Side-chain replacements in a minibinder against an AA1-like domain-containing protein

A tyrosine on a strand, contacted by polar and aromatic binder side chains alike, marked the modelled site on the target, an AA1-like domain-containing protein from Aspergillaceae. All structures were computed, and every effect on binding is a prediction rather than a measurement.

Target sequence: MQFTITTVLSLLTASVAASPLQTREANQVTFALSNDQSGAYASVNFHADGTDQYLSSLFAGTSVAADGHVLASSAQLTAFPQTVVCTLKNNGVTIDTLTAQHTYVDLDAYAGSAYPINLDGGVINCWA

Starting minibinder, 84 residues: GSSRIPPFLRFDEEVAAYFEQLEDKLIALGLMDPDDDNFADEIYEALKRISHIAHKKLAKAQDSGDPEALRKALDEAIAVVDAQ

Predicted complex (target, then binder):
């Protein structure tokens, strides 16, 4: 994991996306949750600054939290810098690591099901 | 190509053309705001309202990094939208 992060940072020196203005604006992430059972979809924006973002706070008041619980069958990055690395955890356990090359994670409880998981204890932390 | 389609979704000119066609149809249905800053979020939100299957297929195809898979998923999404 440390080598992956270091390699991503090393690649910034060769990219047009490394311009100072684009880097500041491009360090913003849009993260979406989808519930295939309810049909709900919601997205949120935050900075990829290495701080923990608590899903219960981020998605409060959205359709994926309408039942008083954050329920999702999938998660997705829909806007991000090309150097982004996001760790998605639930109750302290890493679910997945999302990047520009891996922007979608299936959260279904069973393969091929629409059954969502509870992300009340979910945390996403992004660095770019 | 459209400047509205983000680089991470374009892959090539053919993929970009499929995204533009899908966008036009969703705007015509009133399901997509052409002025929103986040093209990808608007596409996925609109598809979810019509068909969570089409949304999931497109999201998985994008994640695969395969332009042919993405073209196929977009073509299926367009067909679903056309059936509305």
């Amino acid at each position: 994991m440390q080598f992956t992060i270091t390699t991503v940072l090393s690649l910034l020196t060769a990219s047009v996306a490394a311009s100072p203005l684009q880097t500041r604006e491009a360090n913003q992430v849009t993260f979406a949750l989808s519930n295939d059972q309810s049909g709900a979809y919601a997205s949120v924006n935050f900075h990829a600054d290495g701080t923990d973002q608590y899903l219960s706070s981020l998605f409060a008041g959205t359709s994926v939290a309408a039942d008083g619980h954050v329920l999702a069958s999938s998660a997705q990055l829909t806007a991000f810098p090309q150097t982004v690395v996001c760790t998605l955890k639930n109750n302290g356990v890493t679910i997945d690591t999302l990047t520009a090359q891996h922007t979608y994670v299936d959260l279904d409880a069973y393969a091929g099901s629409a059954y969502p998981i509870n992300l009340d204890g979910g945390v996403i932390n992004c660095w770019a | 190509g459209s400047s509205r389609i983000p680089p991470f979704l374009r892959f090539d000119e053919e993929v970009a053309a499929y995204f533009e066609q899908l966008e036009d149809k969703l705007i015509a249905l009133g399901l997509m705001d052409p002025d929103d800053d986040n093209f990808a979020d608007e596409i996925y939100e609109a598809l979810k309202r019509i068909s969570h299957i089409a949304h999931k297929k497109l999201a998985k195809a994008q994640d695969s990094g395969d332009p042919e898979a993405l073209r196929k998923a977009l073509d299926e999404a367009i067909a679903v939208v056309d059936a509305q």

That tyrosine, target Tyr41, met Asp41, Tyr44, Glu45 and Lys48 of the binder's second helix. The binder's third helix ran past target Asp36 to the segment around His102 and Tyr104. Each mutant was made from the working design, meaning the best design up to that point, and compared with it.

(1) With D63I, the modelled complex seemed far more loosely bound. Binder Asp63, in the third helix, had hydrogen-bonded to target His102 and to the backbone of Thr103 and Tyr104. An isoleucine side chain cannot form such bonds, which may explain why the mutant could not be placed reliably on the target. Asp63 was retained.

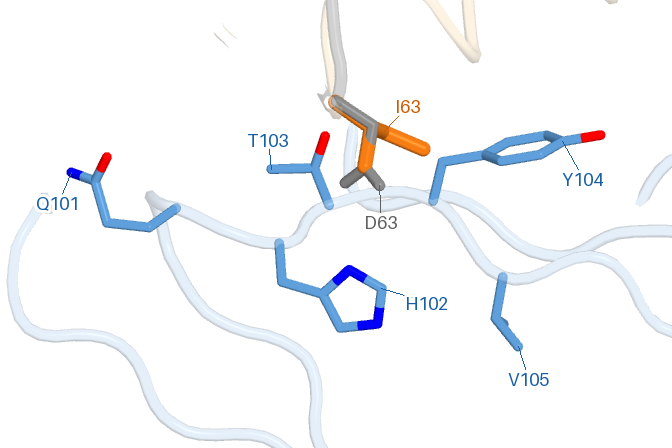
D63I laid onto the earlier design's pose, with the old side chain gray, the new one orange and target residues Gln101 to Val105 blue. In every panel, a dashed line is a polar contact in that particular model; only those that persist from model to model count as bonds in the text.

(2) F19V, set against the working design, gave the mutant a large advantage in predicted binding. Neither residue at this first-helix position touched the target consistently. The binder shifted, its Tyr44 gaining contact with target Thr78 and its Lys48 losing a hydrogen bond to the backbone of target Asn35. The smaller side chain may have let the helices settle differently, although the contacts did not explain so large a gain. F19V was carried forward.

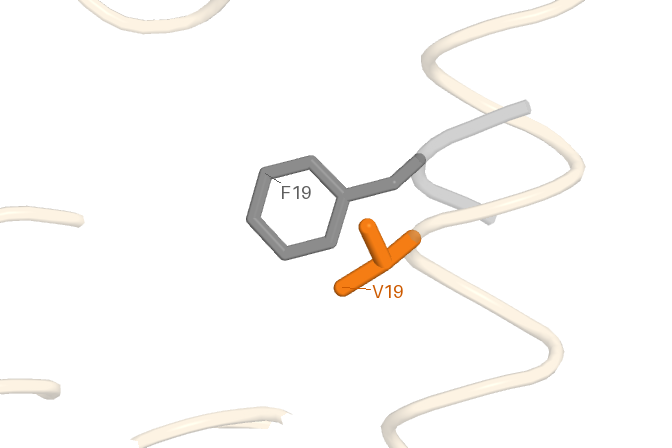
F19V, with no target residue near enough to be drawn.

(3) Introduced into the working design, A40Y was predicted to loosen binding. Alanine in the second helix only grazed target Thr78, and tyrosine did no more. The ring added bulk without gaining a partner and may have been awkward to accommodate, since the binder moved. Ala40 stayed.

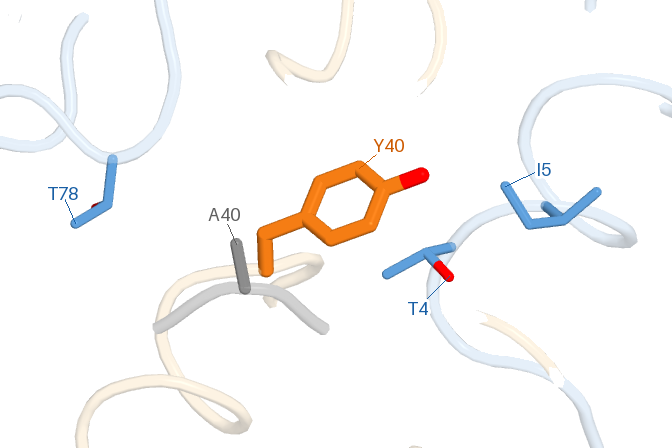
A40Y with target Thr4, Ile5 and Thr78.

(4) D41Q was flagged as likely to bind far more loosely than the working design. Binder Asp41 had rested against target Thr30 and hydrogen-bonded to Tyr41, Ser43 and Thr78, whereas the mutant had no dependable bound position. A short, charged carboxylate appeared to suit this cluster of hydroxyl groups better than a longer, neutral amide. The replacement was discarded.

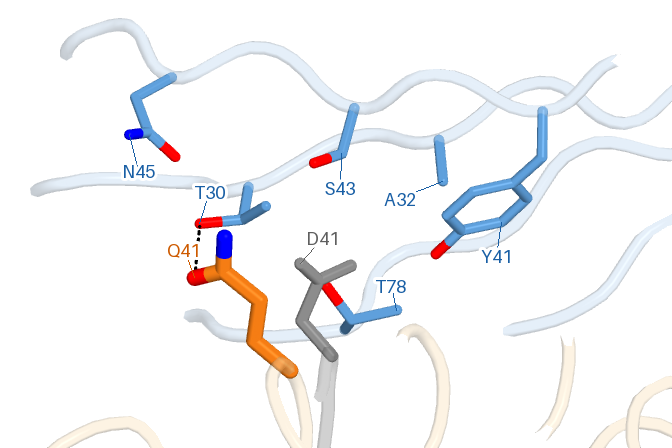
D41Q with target residues including Thr30, Tyr41, Ser43 and Thr78.

(5) With P34L, the computed complex appeared less tightly bound. The binder shifted, but neither proline nor leucine at this loop position made lasting contact with the target. Proline restricts the backbone and may have steadied the loop before the second helix, an idea the contacts could not confirm. Pro34 was kept.

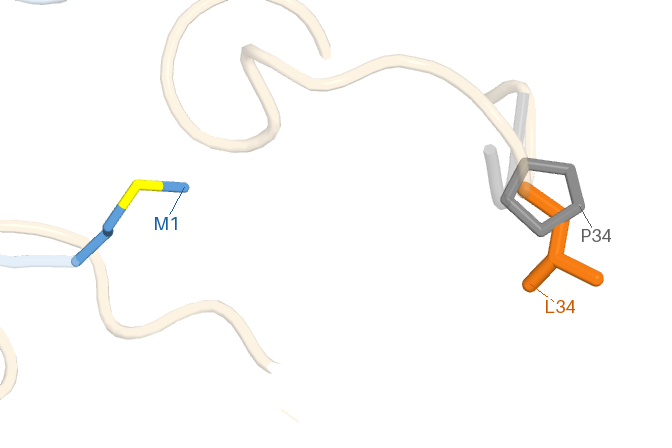
P34L with target Met1.

(6) R10Y against the working design was a tie in predicted binding. This binder loop position had no regular partner on the target as either arginine or tyrosine, which probably explains why trading a charge for a ring mattered little despite some movement of the binder. The working design was unchanged.

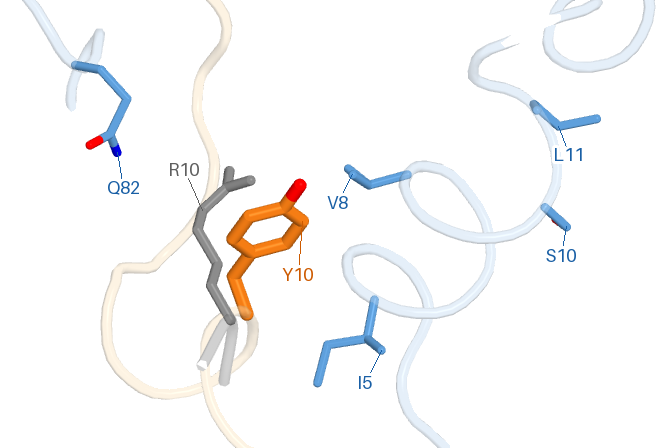
R10Y with target Ile5, Val8, Ser10, Leu11 and Gln82.

(7) Built into the working design, F39P tightened predicted binding. Binder Phe39 had lain against target Phe3; proline made no persistent target contact, and the binder repositioned. A lost contact does not account for a gain, but proline is often well suited to the first turn of a helix and may have helped to set the start of the second one. F39P joined F19V in the working design.

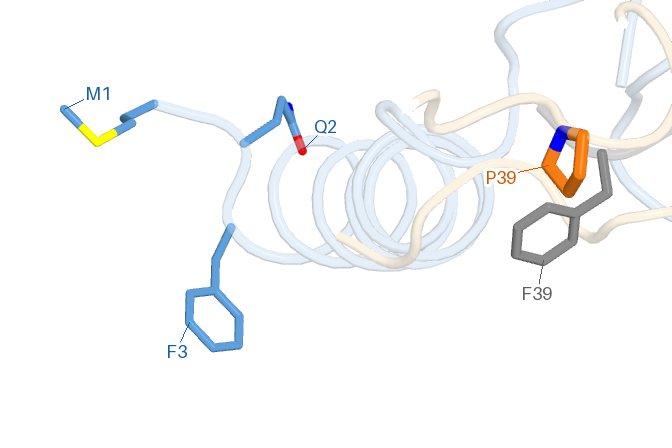
F39P with target Met1, Gln2 and Phe3.

(8) K48H emerged from the prediction as probably tighter than the working design. Binder Lys48 had formed a hydrogen bond with target Ser34 and a salt bridge with Asp36, while touching Gly39 and Tyr41. Histidine fitted against these same residues and hydrogen-bonded instead to the backbone of target Asn35 and Ala40. A compact ring able to donate and accept hydrogen bonds may suit this exposed backbone better than a flexible amine.

The binder also shifted. Its Val19 reached target Leu12, and its Lys56 exchanged a salt bridge with target Asp36 for one with Asp106 and met Tyr104. Binder Tyr44 and Gln62 lost their respective contacts with target Thr78 and Thr103. K48H was carried forward.

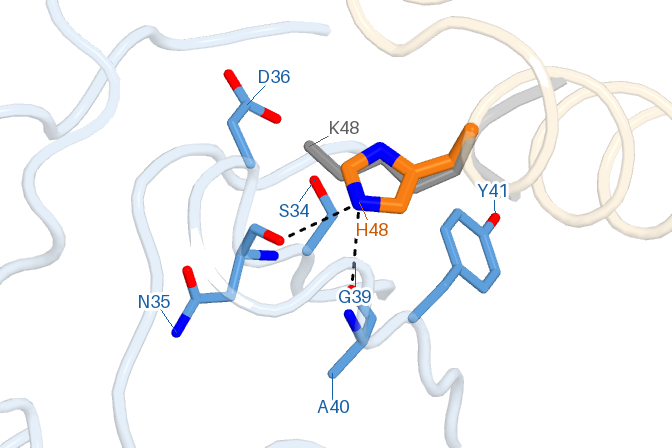
K48H with target Ser34, Asn35, Asp36, Gly39, Ala40 and Tyr41, the old binder laid onto the new pose.

(9) With D41I, the modelled complex seemed much more weakly held. Aspartate's hydrogen bonds to target Tyr41, Ser43 and Thr78 gave way to simple packing against Thr30, and among other changes binder Asn38 lost its bond to that threonine. Together with D41Q, this suggested that the hydroxyl cluster favored a carboxylate over both an amide and a hydrocarbon. Asp41 remained.

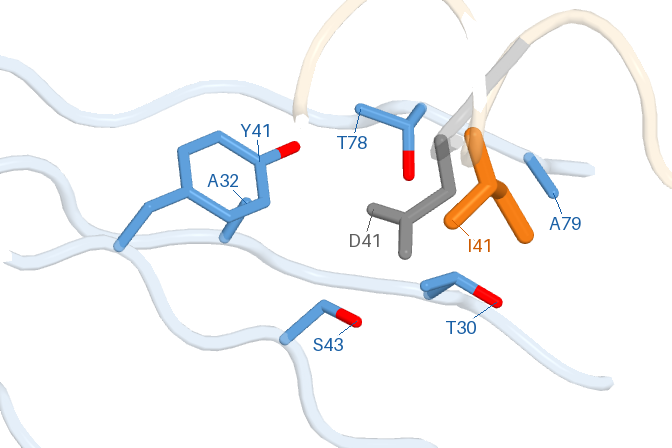
D41I with target residues including Thr30, Tyr41, Ser43 and Thr78.

(10) For N38L, the predicted advantage lay with the working design, by a wide margin. Binder Asn38, in the loop just before the second helix, had hydrogen-bonded to target Thr30; with leucine, no trustworthy arrangement of the complex was obtained. The two side chains are similar in size, so loss of the polar amide was the likelier cause. Asn38 was retained.

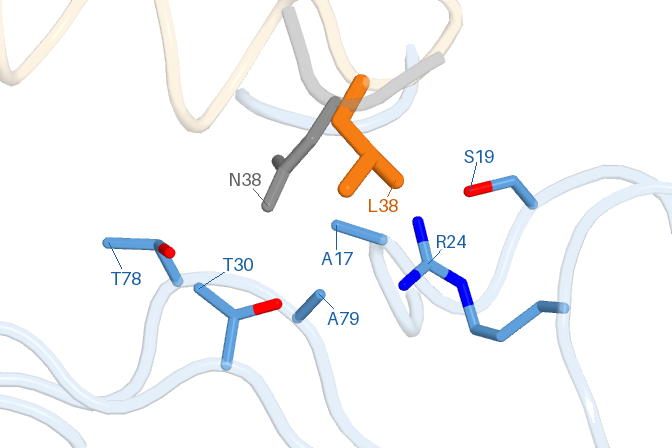
N38L laid onto the earlier design's pose, with target residues including Arg24, Thr30 and Thr78.

(11) Placed in the working design, D63L weakened predicted binding. Aspartate had nestled against target Gln101, His102 and Thr103, bonding to the Thr103 side chain and the backbone of Thr103 and Tyr104. Leucine touched only His102, and binder His48 lost its bonds to the target backbone as the interface rearranged. As with isoleucine, a nonpolar side chain seemed a poor partner for this polar segment. Asp63 stayed.

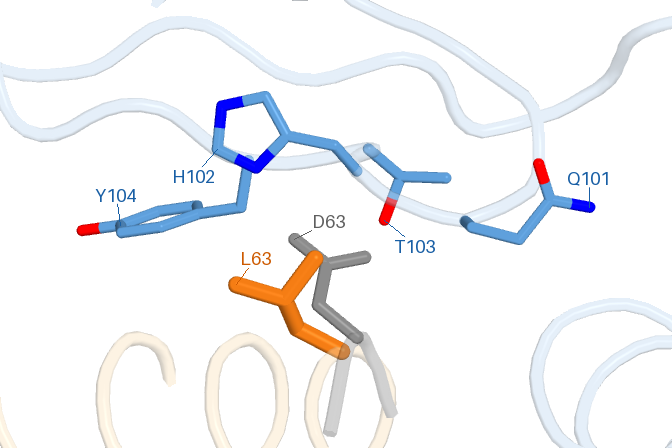
D63L with target Gln101, His102, Thr103 and Tyr104.

(12) E45V was flagged in the modelling as probably looser than the working design. Both glutamate and valine leaned on target Tyr41, so the local contact did not explain the difference. The accompanying shift may have been responsible: binder His48 lost its bond to the target Asn35 backbone, and new polar contacts with target Asp36 and His102 apparently did not compensate. Glu45 was kept.

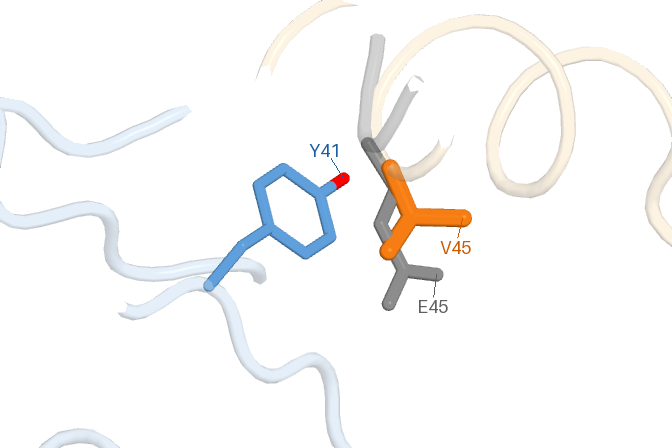
E45V with target Tyr41.

(13) With E23Q, the modelled complex seemed about as tightly bound as before. Neither side chain at this first-helix position engaged the target steadily, so the charge appeared dispensable. Binder Val19 slipped away from target Leu12 without evident cost. The replacement was not adopted.

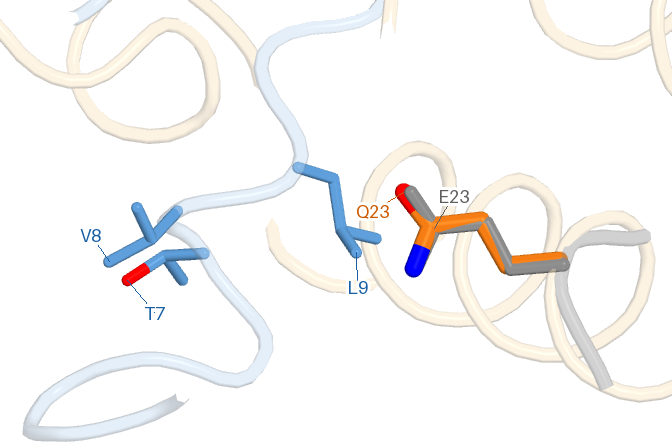
E23Q with target Thr7, Val8 and Leu9.

(14) S3R and the working design were roughly level in computed binding. Serine near the binder's amino terminus had no stable target contact, whereas arginine reached target Thr4, and binder Val19 again left target Leu12. These changes were perhaps both minor, or they offset each other. Ser3 remained.

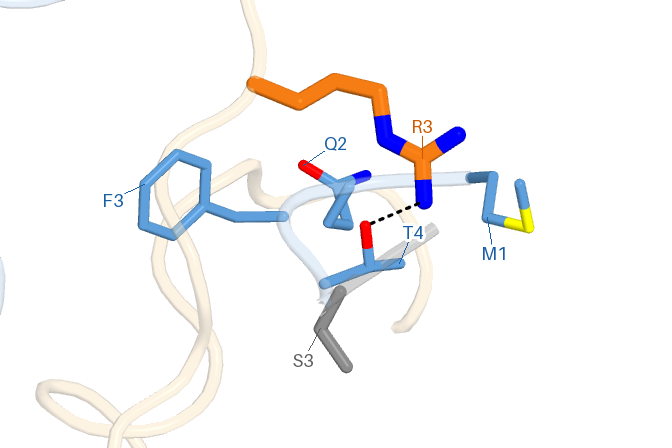
S3R with target Met1 to Thr4, the old binder laid onto the new pose.

(15) Introduced into the working design, A16K essentially preserved predicted binding. Binder Ala16, in the first helix, had sat against target Leu9. Lysine merely brushed target Thr4, and binder Val19 parted from target Leu12, suggesting that this nonpolar patch tolerated rearrangement. Ala16 was retained.

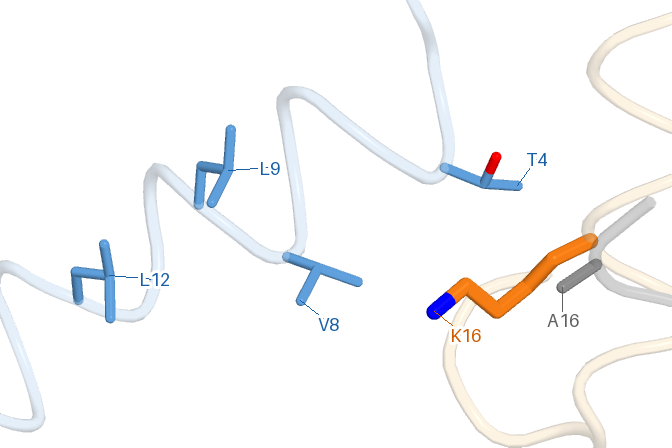
A16K with target Thr4, Val8, Leu9 and Leu12.

(16) Y44F was expected to be practically indistinguishable from the working design in binding. Phenylalanine lay against target Tyr41 and Gln76 as tyrosine had, although binder Val19 lost touch with target Leu12. The ring therefore seemed to supply the contact, with little help from the hydroxyl. Tyr44 stayed.

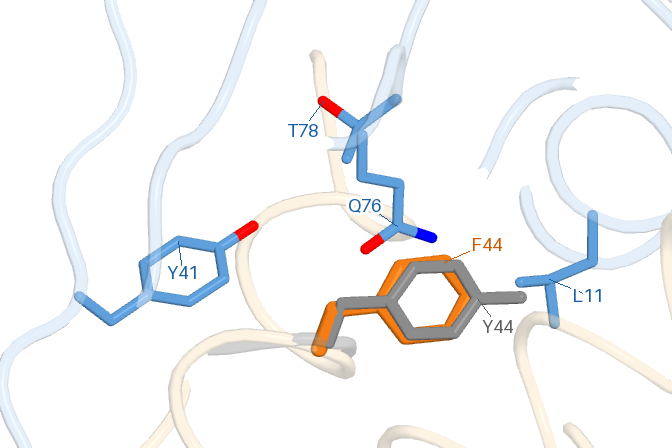
Y44F with target Leu11, Tyr41, Gln76 and Thr78.

(17) With S3G, the computed complex appeared about equally tight. Neither serine nor glycine held a contact with the target, and the binder's shift once more separated its Val19 from target Leu12. As with arginine, the identity of this loop residue seemed to matter little. The working design was unchanged.

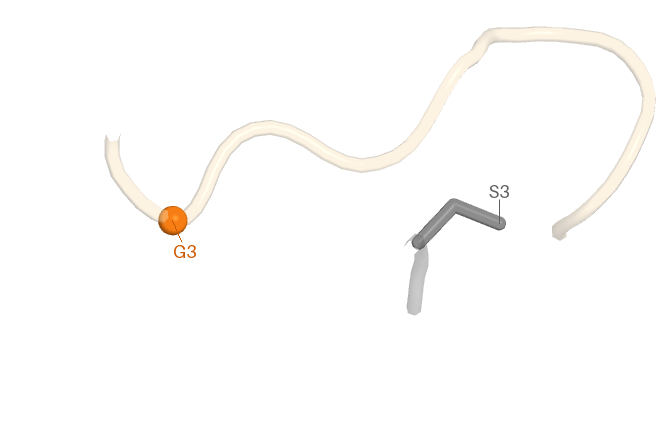
S3G, the old binder laid onto the new pose, with no target residue near enough to be drawn.

The best design overall combined F19V, F39P and K48H. It was predicted to bind far better than the starting design, and its interface was modelled with confidence.

Final sequence: GSSRIPPFLRFDEEVAAYVEQLEDKLIALGLMDPDDDNPADEIYEALHRISHIAHKKLAKAQDSGDPEALRKALDEAIAVVDAQ

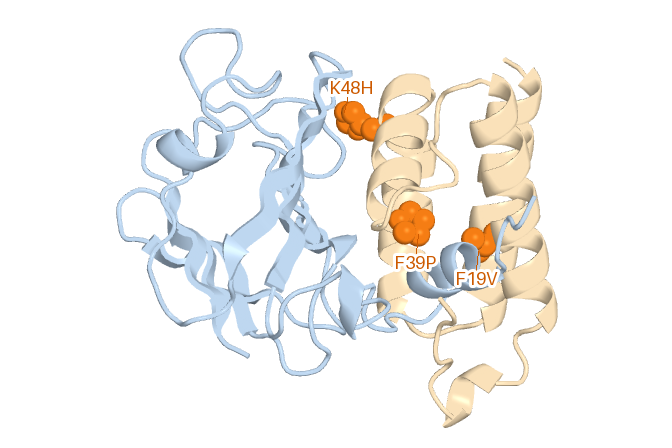
The whole final complex, with the target pale blue, the binder pale orange and the side chains from F19V, F39P and K48H as orange spheres.

Taken together, the predictions favored closely fitted polar side chains at the main interface. On the binder, these were Asn38 facing target Thr30, Asp41 among the hydroxyls of target Tyr41, Ser43 and Thr78, His48 against the backbone of target Asn35 and Ala40, and Asp63 beside target Thr103 and Tyr104. Next to target Tyr41, binder position 44 accepted either tyrosine or phenylalanine, while position 45 favored glutamate over valine.

The predictions also favored valine at binder position 19 and proline at 39 over phenylalanine, possibly through their effects on the binder's shape. In the final model, Val19 and other nonpolar binder residues covered target Leu11 and Leu12, although the contact between Val19 and Leu12 was repeatedly lost without penalty. The replacements tried at binder positions 3, 10, 16 and 23 made little difference. Those to avoid, on these predictions, were branched nonpolar side chains at binder positions 38, 41 and 63, glutamine at 41, a bulky ring at 40 and leucine in place of Pro34.